# Nanobody substitutions against FlgA

The target is the flagellar biosynthesis protein FlgA from Micromonospora, possibly a single domain of it.

Target sequence: MTGPAADAGQEDAPGAERDAVPPLPAGTVGVPVRLAEPAALAVLRPGLRVDLLVAPAGGRPGETSLLAGRALVLDVVGAGATDGSGAVYLALRPDQAQRVVGQPDGSRFAVVVRE

Starting nanobody, numbered sequentially along the chain: QVQLVESGGGLVQAGGSLRLSCAASGNIPRDYVVGWYRQTPGSQRELVATILIDTDSDAGNTNYVDSVKGRFTISGDNAKNTVYLQMSSLKPEDTAVYYCNLLQVDRAKFEPYLYWGQGTQVTVSS

The predicted pose of the binder on its target:
Amino acid sequence: MTGPAADAGQEDAPGAERDAVPPLPAGTVGVPVRLAEPAALAVLRPGLRVDLLVAPAGGRPGETSLLAGRALVLDVVGAGATDGSGAVYLALRPDQAQRVVGQPDGSRFAVVVRE
Amino acid sequence: QVQLVESGGGLVQAGGSLRLSCAASGNIPRDYVVGWYRQTPGSQRELVATILIDTDSDAGNTNYVDSVKGRFTISGDNAKNTVYLQMSSLKPEDTAVYYCNLLQVDRAKFEPYLYWGQGTQVTVSS
């Protein structure tokens, strides 16, 4: 049976632009990225722009590179999970997506919020 | 599950052309990214070109590394589930095993699926 409070809530998307997951920009794909510090997920929300950084596994200490600048946050999944299973879902260009998924196992990812 | 088969490699003189094909079969997603990589002995694979395949819009969001811009063109044929790498003005330094991959993000899982072909040898003689 439908819930008793279901009478409200299916607006024809009047708030979709402000409260919902942003649409995927043309020419991009959504890629989930697990962060080296899962607590950082708590400050992320859909609609933010972030720089995506990586420290590749097997690289020199302190060696990081920018994989994507001002990437759109599409969603944050599993924020607050204690097992580190959460991820930020980013809109990336195809070349950026390939560079992310092609990193060596054990590579560490971080994001920086930009305005 | 997706299988990828590369073809079109071979021996060619410097200045020549080859067209590589990456044919996909199996449960092919509606939207996916194909990357062409190349690898020489003793080196890691390097990304050469990418294309986004989108069945609802123009395929053609492409990108190239600087060393191949203007010489290589990546394109797709959605009817054949095949992505091509047209290589022109080939140089001896383009000699490598060329691999394609297909990247799919499964919305039900956090990890993307990445499928690789077995590679095709390109040899450019001087």

Every structure and binding effect described here is a computer prediction, not a measurement.

## The CDR loops

What happens to binding when the binder carries V33P + L114P? It probably deteriorates sharply, so the starting design remains the parent. Binder V33, in CDR1, rests against target V29, P94 and Q98, while L114, in CDR3, meets target V101. The variant cannot be placed reliably on the target. Proline restricts the backbone and cannot donate a hydrogen bond, so either substitution could distort its loop.

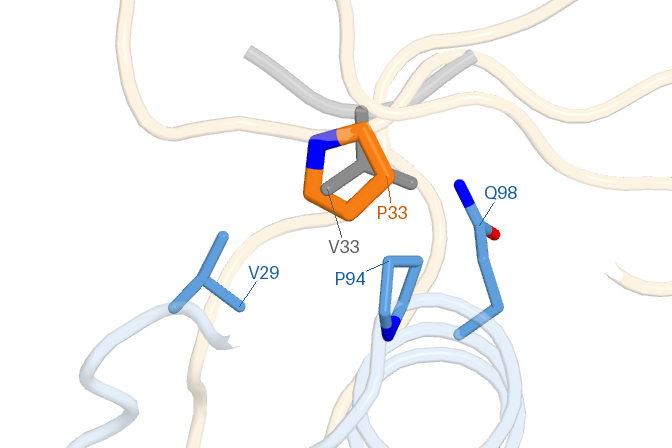
V33P near target V29, P94 and Q98, with the old side chain gray, the new one orange and target residues blue. In every panel, a dashed line is a polar contact in that particular model; the description keeps to bonds found in a majority of the models.

Consider L52M + L103K + R107I. Does it raise, lower or preserve binding? It is predicted to lower it greatly, and the parent stays. Binder L52, in CDR2, lies against target G27 and P94. In CDR3, L103 covers target A97 and V101, and R107 grazes target L24 and Y89. No dependable pose emerges. A charged lysine on a nonpolar patch is a plausible cause, though this step does not isolate it.

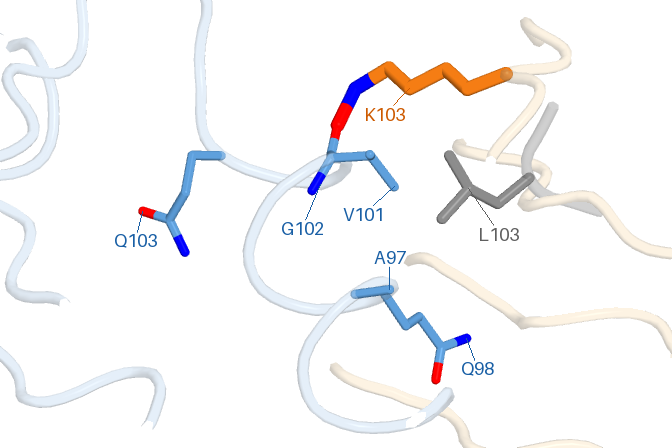
L103K near target A97, Q98 and V101.

Should I expect R107Y + A108M to boost binding? Yes, a boost is likely, and this becomes the parent. In CDR3, tyrosine replaces arginine's glancing contacts with packing against target V21 and L74. M108 brushes target D75 and Y89, where alanine made no lasting contact. Elsewhere, binder Y37 gains target G102 and binder L52 loses target G27. The added nonpolar contact may help in this setting, but neither substitution can claim sole credit.

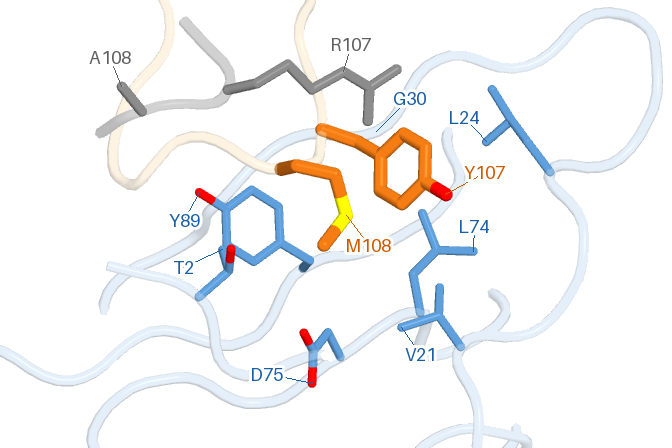
R107Y + A108M near target V21, L74, D75 and Y89.

What happens when the binder carries V33I + G35K? Binding probably falls steeply, and both are discarded. In the parent's CDR1, V33 contacts target P94 and Q98, and G35 just reaches Q98. The variant has no trustworthy pose. Both residues grow, glycine drastically, which suggests crowding against the target helix.

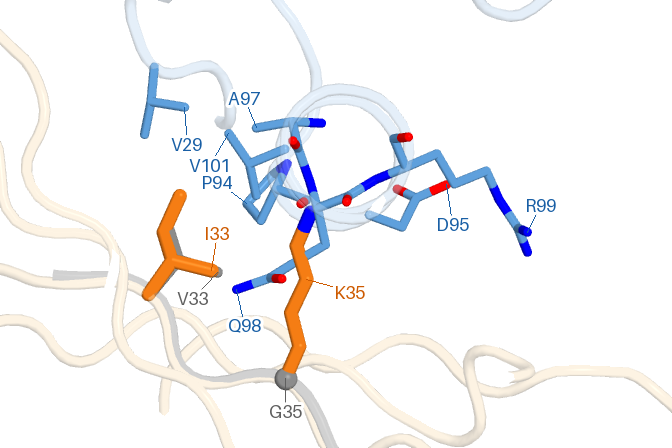
V33I + G35K near target V29, P94 and Q98.

Consider Y107H + L114P. Is binding raised, lowered or preserved? It is predicted to be much lower, so the parent holds. Binder Y107 sits against target V21 and L74, and binder L114 against target V101, but the variant's position is uncertain. Histidine offers less nonpolar surface than tyrosine. P114 has now appeared in two steep declines, making it a suspect, although never tested alone.

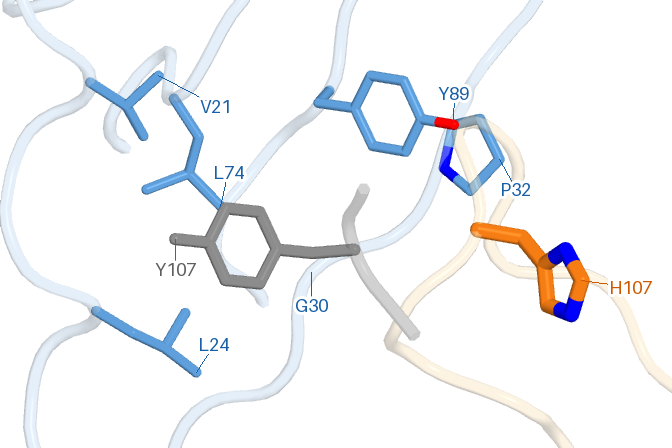
Y107H near target V21, L74 and Y89.

## CDR3 and its surroundings

Should I expect K109I + F110Q to strengthen binding? No, expect a decline, and the parent is kept. The backbones of binder K109 and F110 both hydrogen-bond to target Y89. Q110 keeps its bond, but I109 only skims that tyrosine. Isoleucine branches close to the backbone and may shift the loop enough to break the bond.

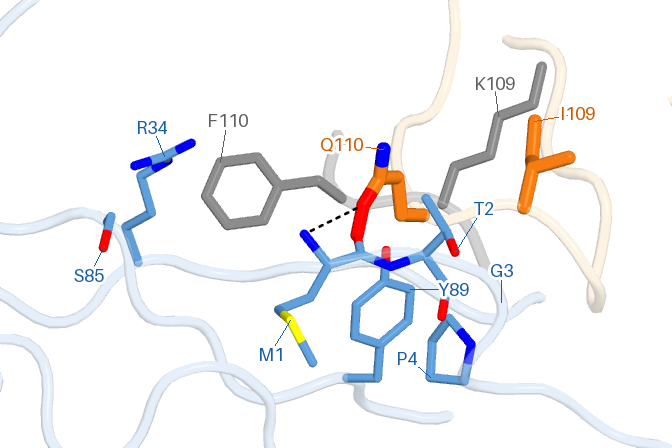
K109I + F110Q near target R34, S85 and Y89.

How does binding respond to F110Y + E111Y? It probably deteriorates badly, and neither is retained. Binder Y110 keeps the backbone bond to target Y89 and adds contact with target V77. Binder E111, however, lay against target R34 and formed a salt bridge with it, whereas Y111 finds no stable partner. Losing that charge pair is the likeliest explanation.

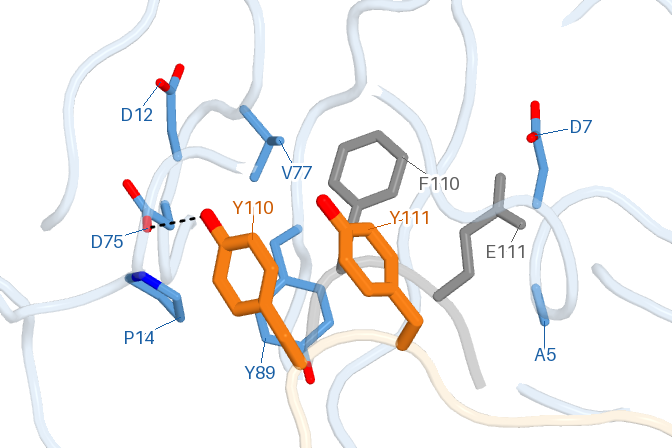
F110Y + E111Y near target D75, V77 and Y89.

Consider R30S + L114N. Does it raise, lower or preserve binding? The prediction is that it raises it, and both carry forward. Binder position 30, in CDR1, has no persistent target contact either way, and N114 meets target V101 as leucine did. Elsewhere, binder N101 adds packing and a backbone hydrogen bond to target Q98, binder W116 reaches target G102, and binder Y107 loses target L74. The benefit may be indirect, through better seating on the helix.

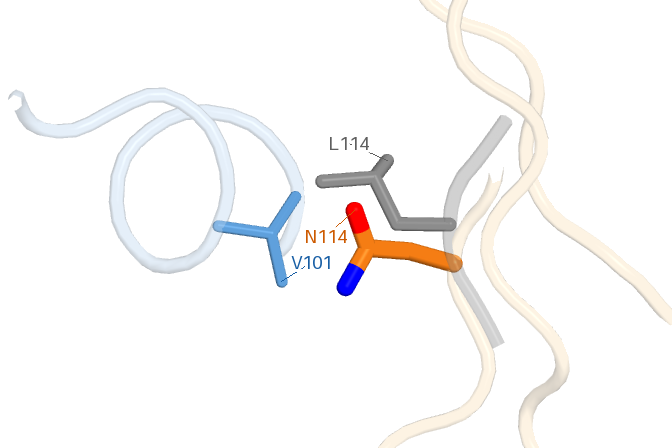
L114N beside target V101.

Should I expect N101T + L103I to boost binding? No, expect a large decline, leaving the parent in place. Binder N101 packs against target Q98 and hydrogen-bonds to it through both side chain and backbone. Binder L103 covers target A97 and V101. The variant yields no convincing pose. Threonine has a shorter polar reach and isoleucine branches earlier than leucine, so these modest changes may spoil a close fit.

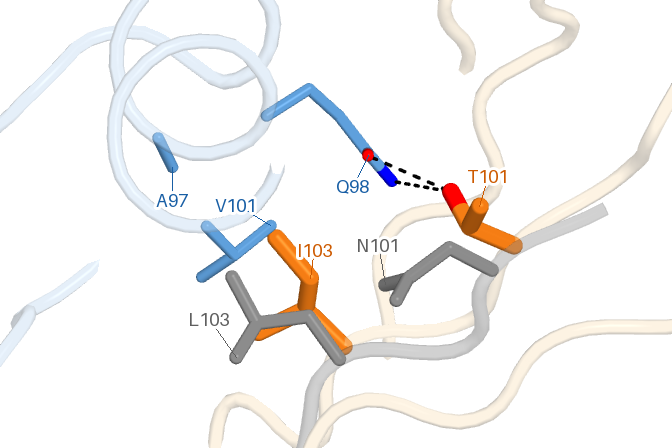
N101T + L103I near target A97, Q98 and V101.

What happens to binding with F110S + Y113E + N114S? It probably improves, making this the new parent. Binder F110 rested on target V77, while the smaller serine lightly touches target P32, R34, V77, S85 and A87. Binder position 113 has no regular contact before or after, and S114 still meets target V101. Binder E111 gains packing against target R34, and binder P112 against V101. Smaller side chains may let CDR3 settle closer, but their separate contributions are unknown.

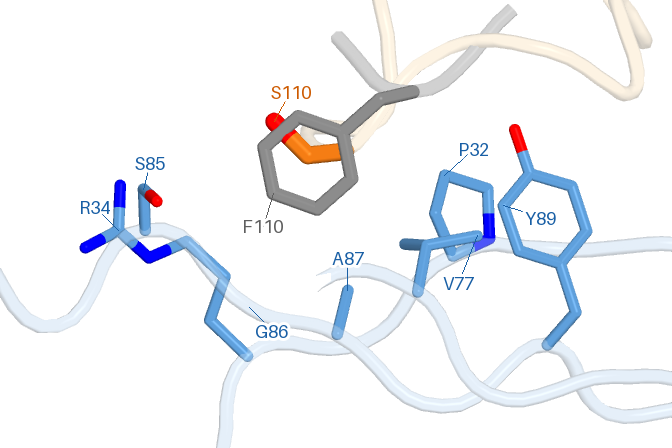
F110S near target P32, R34, V77, S85 and A87.

Consider Y107R + M108E. Does binding rise, fall or hold? It is predicted to hold about level, and the parent stays. Binder Y107 now packs against target Y89 and bonds to it through its backbone, and arginine does both too. E108 loses methionine's backbone bond to Y89, keeping only a faint touch. In this parent, the earlier tyrosine and methionine appear replaceable, perhaps because much of the local contact uses backbone atoms.

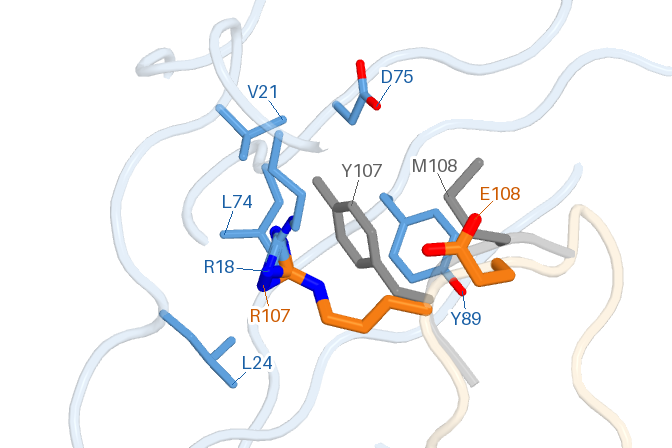
Y107R + M108E near target L74, D75 and Y89.

## The face against the target helix

Should I expect G35R + T50S + S114F to improve binding? No, a steep drop is predicted, and all three are dropped. Binder G35 grazes target Q98, T50 in CDR2 contacts target D95 and Q98, and S114 meets target V101. No reliable complex is modelled. Serine removes a methyl group, while the other two add bulk. As with lysine earlier, a long charged residue may not fit at binder position 35.

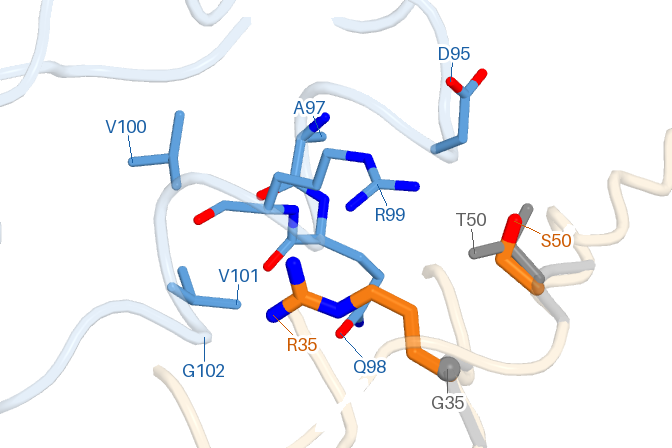
G35R + T50S near target D95, Q98 and V101.

What happens when the binder carries T50M + L52Y? Binding probably deteriorates severely, so the parent remains. Binder T50 contacts target D95 and Q98, whereas methionine contacts P94 and D95, giving up Q98. Y52 keeps leucine's partners, target V29 and P94, but binder V33 loses V29. The larger pair may push the binder out of its snug fit.

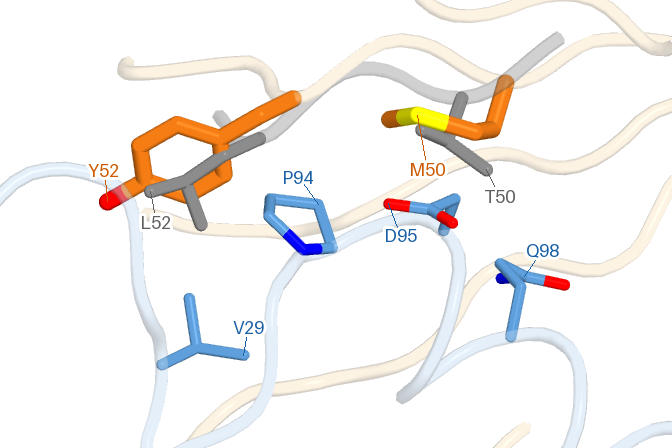
T50M + L52Y near target V29, P94, D95 and Q98.

Consider V34L + T50K. Does it raise, lower or preserve binding? It is expected to lower it markedly, and neither is adopted. Binder V34, in CDR1, only brushes target Q98, while binder T50 lies against target D95 and Q98. The variant's placement is unresolved. Lysine might seem a good partner for D95, but shape may matter more here: every replacement of T50 has accompanied a large predicted loss, always alongside other substitutions.

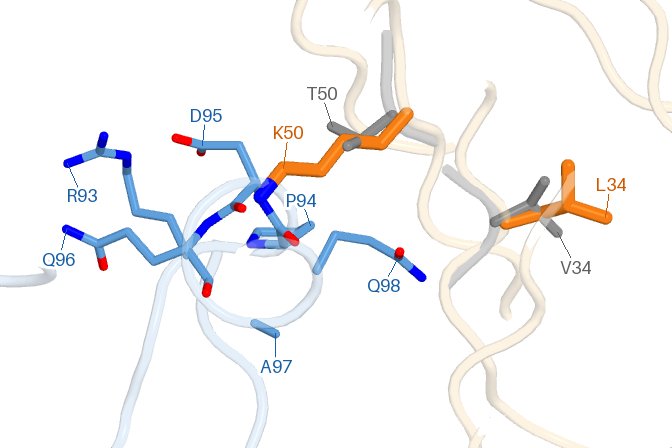
V34L + T50K near target P94, D95 and Q98.

Should I expect L52E + L103A to boost binding? No, expect a major decline, with the parent unchanged. Binder L52 covers target V29 and P94, and binder L103 covers target A97 and V101. No credible pose is found. Glutamate brings charge to one nonpolar patch and alanine is too short to cover much of the other, so both may contribute.

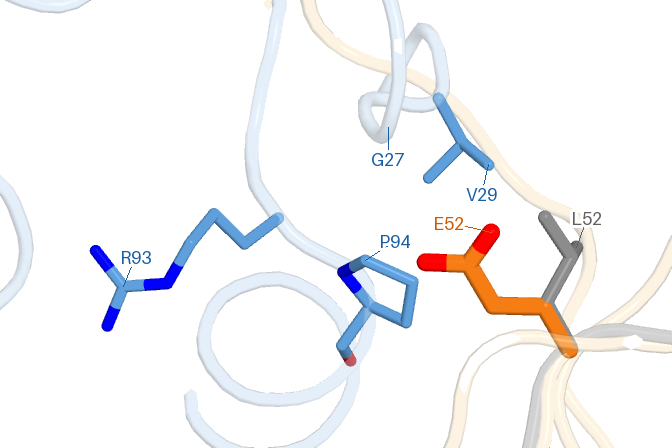
L52E near target G27, V29 and P94.

What becomes of binding with V33L + L102A? It probably weakens, and the parent is retained. Binder L33 keeps valine's contacts with target P94 and Q98, including a backbone bond to Q98, but loses target V29. In CDR3, A102 gives up leucine's light touch on Q98. Binder T50 also loses target D95, and binder N101 its backbone bond to Q98. These scattered losses suggest a shift in how the binder sits.

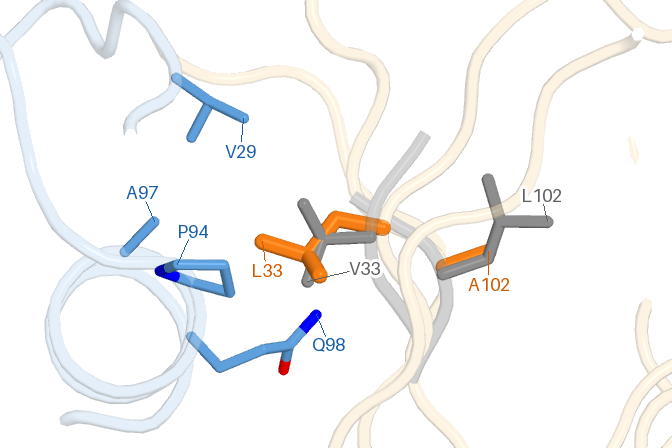
V33L + L102A near target V29, P94 and Q98.

Consider L103N + K109E. Is binding raised, lowered or preserved? It is predicted to be far lower, so the parent stands. Binder L103 contacts target A97 and V101, and the backbone of binder K109 bonds to target Y89. The variant has no dependable pose. Asparagine is a polar stand-in on a nonpolar patch, and the charge reversal may also matter. With the lysine, isoleucine and alanine variants, this suggests that position 103 needs leucine's shape as well as its hydrophobicity.

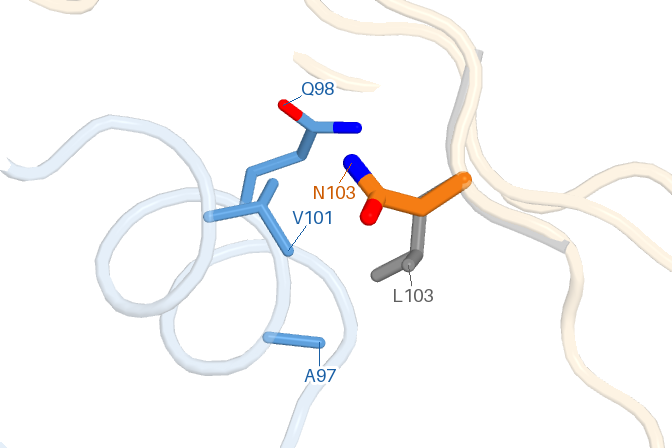
L103N near target A97, Q98 and V101.

## What FlgA wants from a binder

The best design carries R30S + R107Y + A108M + F110S + Y113E + L114S. It is predicted to bind far better than the start, with a confidently modelled interface.

Final sequence: QVQLVESGGGLVQAGGSLRLSCAASGNIPSDYVVGWYRQTPGSQRELVATILIDTDSDAGNTNYVDSVKGRFTISGDNAKNTVYLQMSSLKPEDTAVYYCNLLQVDYMKSEPESYWGQGTQVTVSS

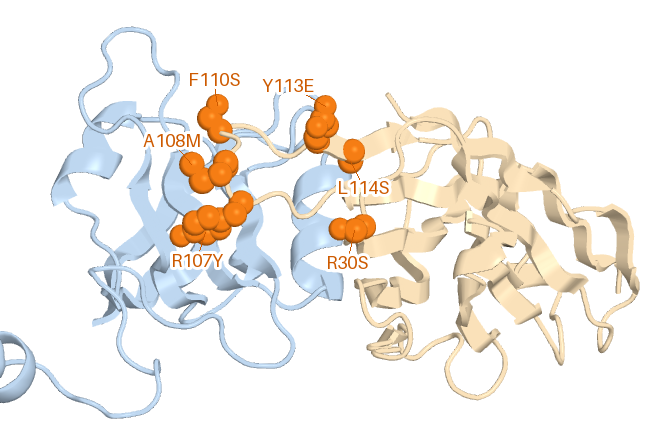
The final complex, with the target pale blue, the binder pale orange and side chains that differ from the start as orange spheres.

The predictions favor a close fit around the target helix from P94 to G102. Target Q98 is its hub, taking hydrogen bonds from binder Y37, N101 and the backbone of V33. Around it, they favor keeping binder V33 and L52 against target V29 and P94, L103 against A97 and V101, compact T50 against D95 and Q98, and glycine at 35. Binder framework residues L47, N63 and W116 add contacts along the helix.

In CDR3, the predictions favor a backbone that hydrogen-bonds to target Y89 from binder positions 106 to 109, with lysine retained at 109 and an acidic E111 facing target R34. Side chains at binder 107 and 108 appear more flexible in identity, and serines suit 110 and 114.

The changes to avoid, inferred from combined substitutions, are proline at binder 33 or 114, extra bulk at 33, 35, 50 or 52, charged or polar replacements for L52 and L103, reshaping N101 or L103, and removing the charge at 111.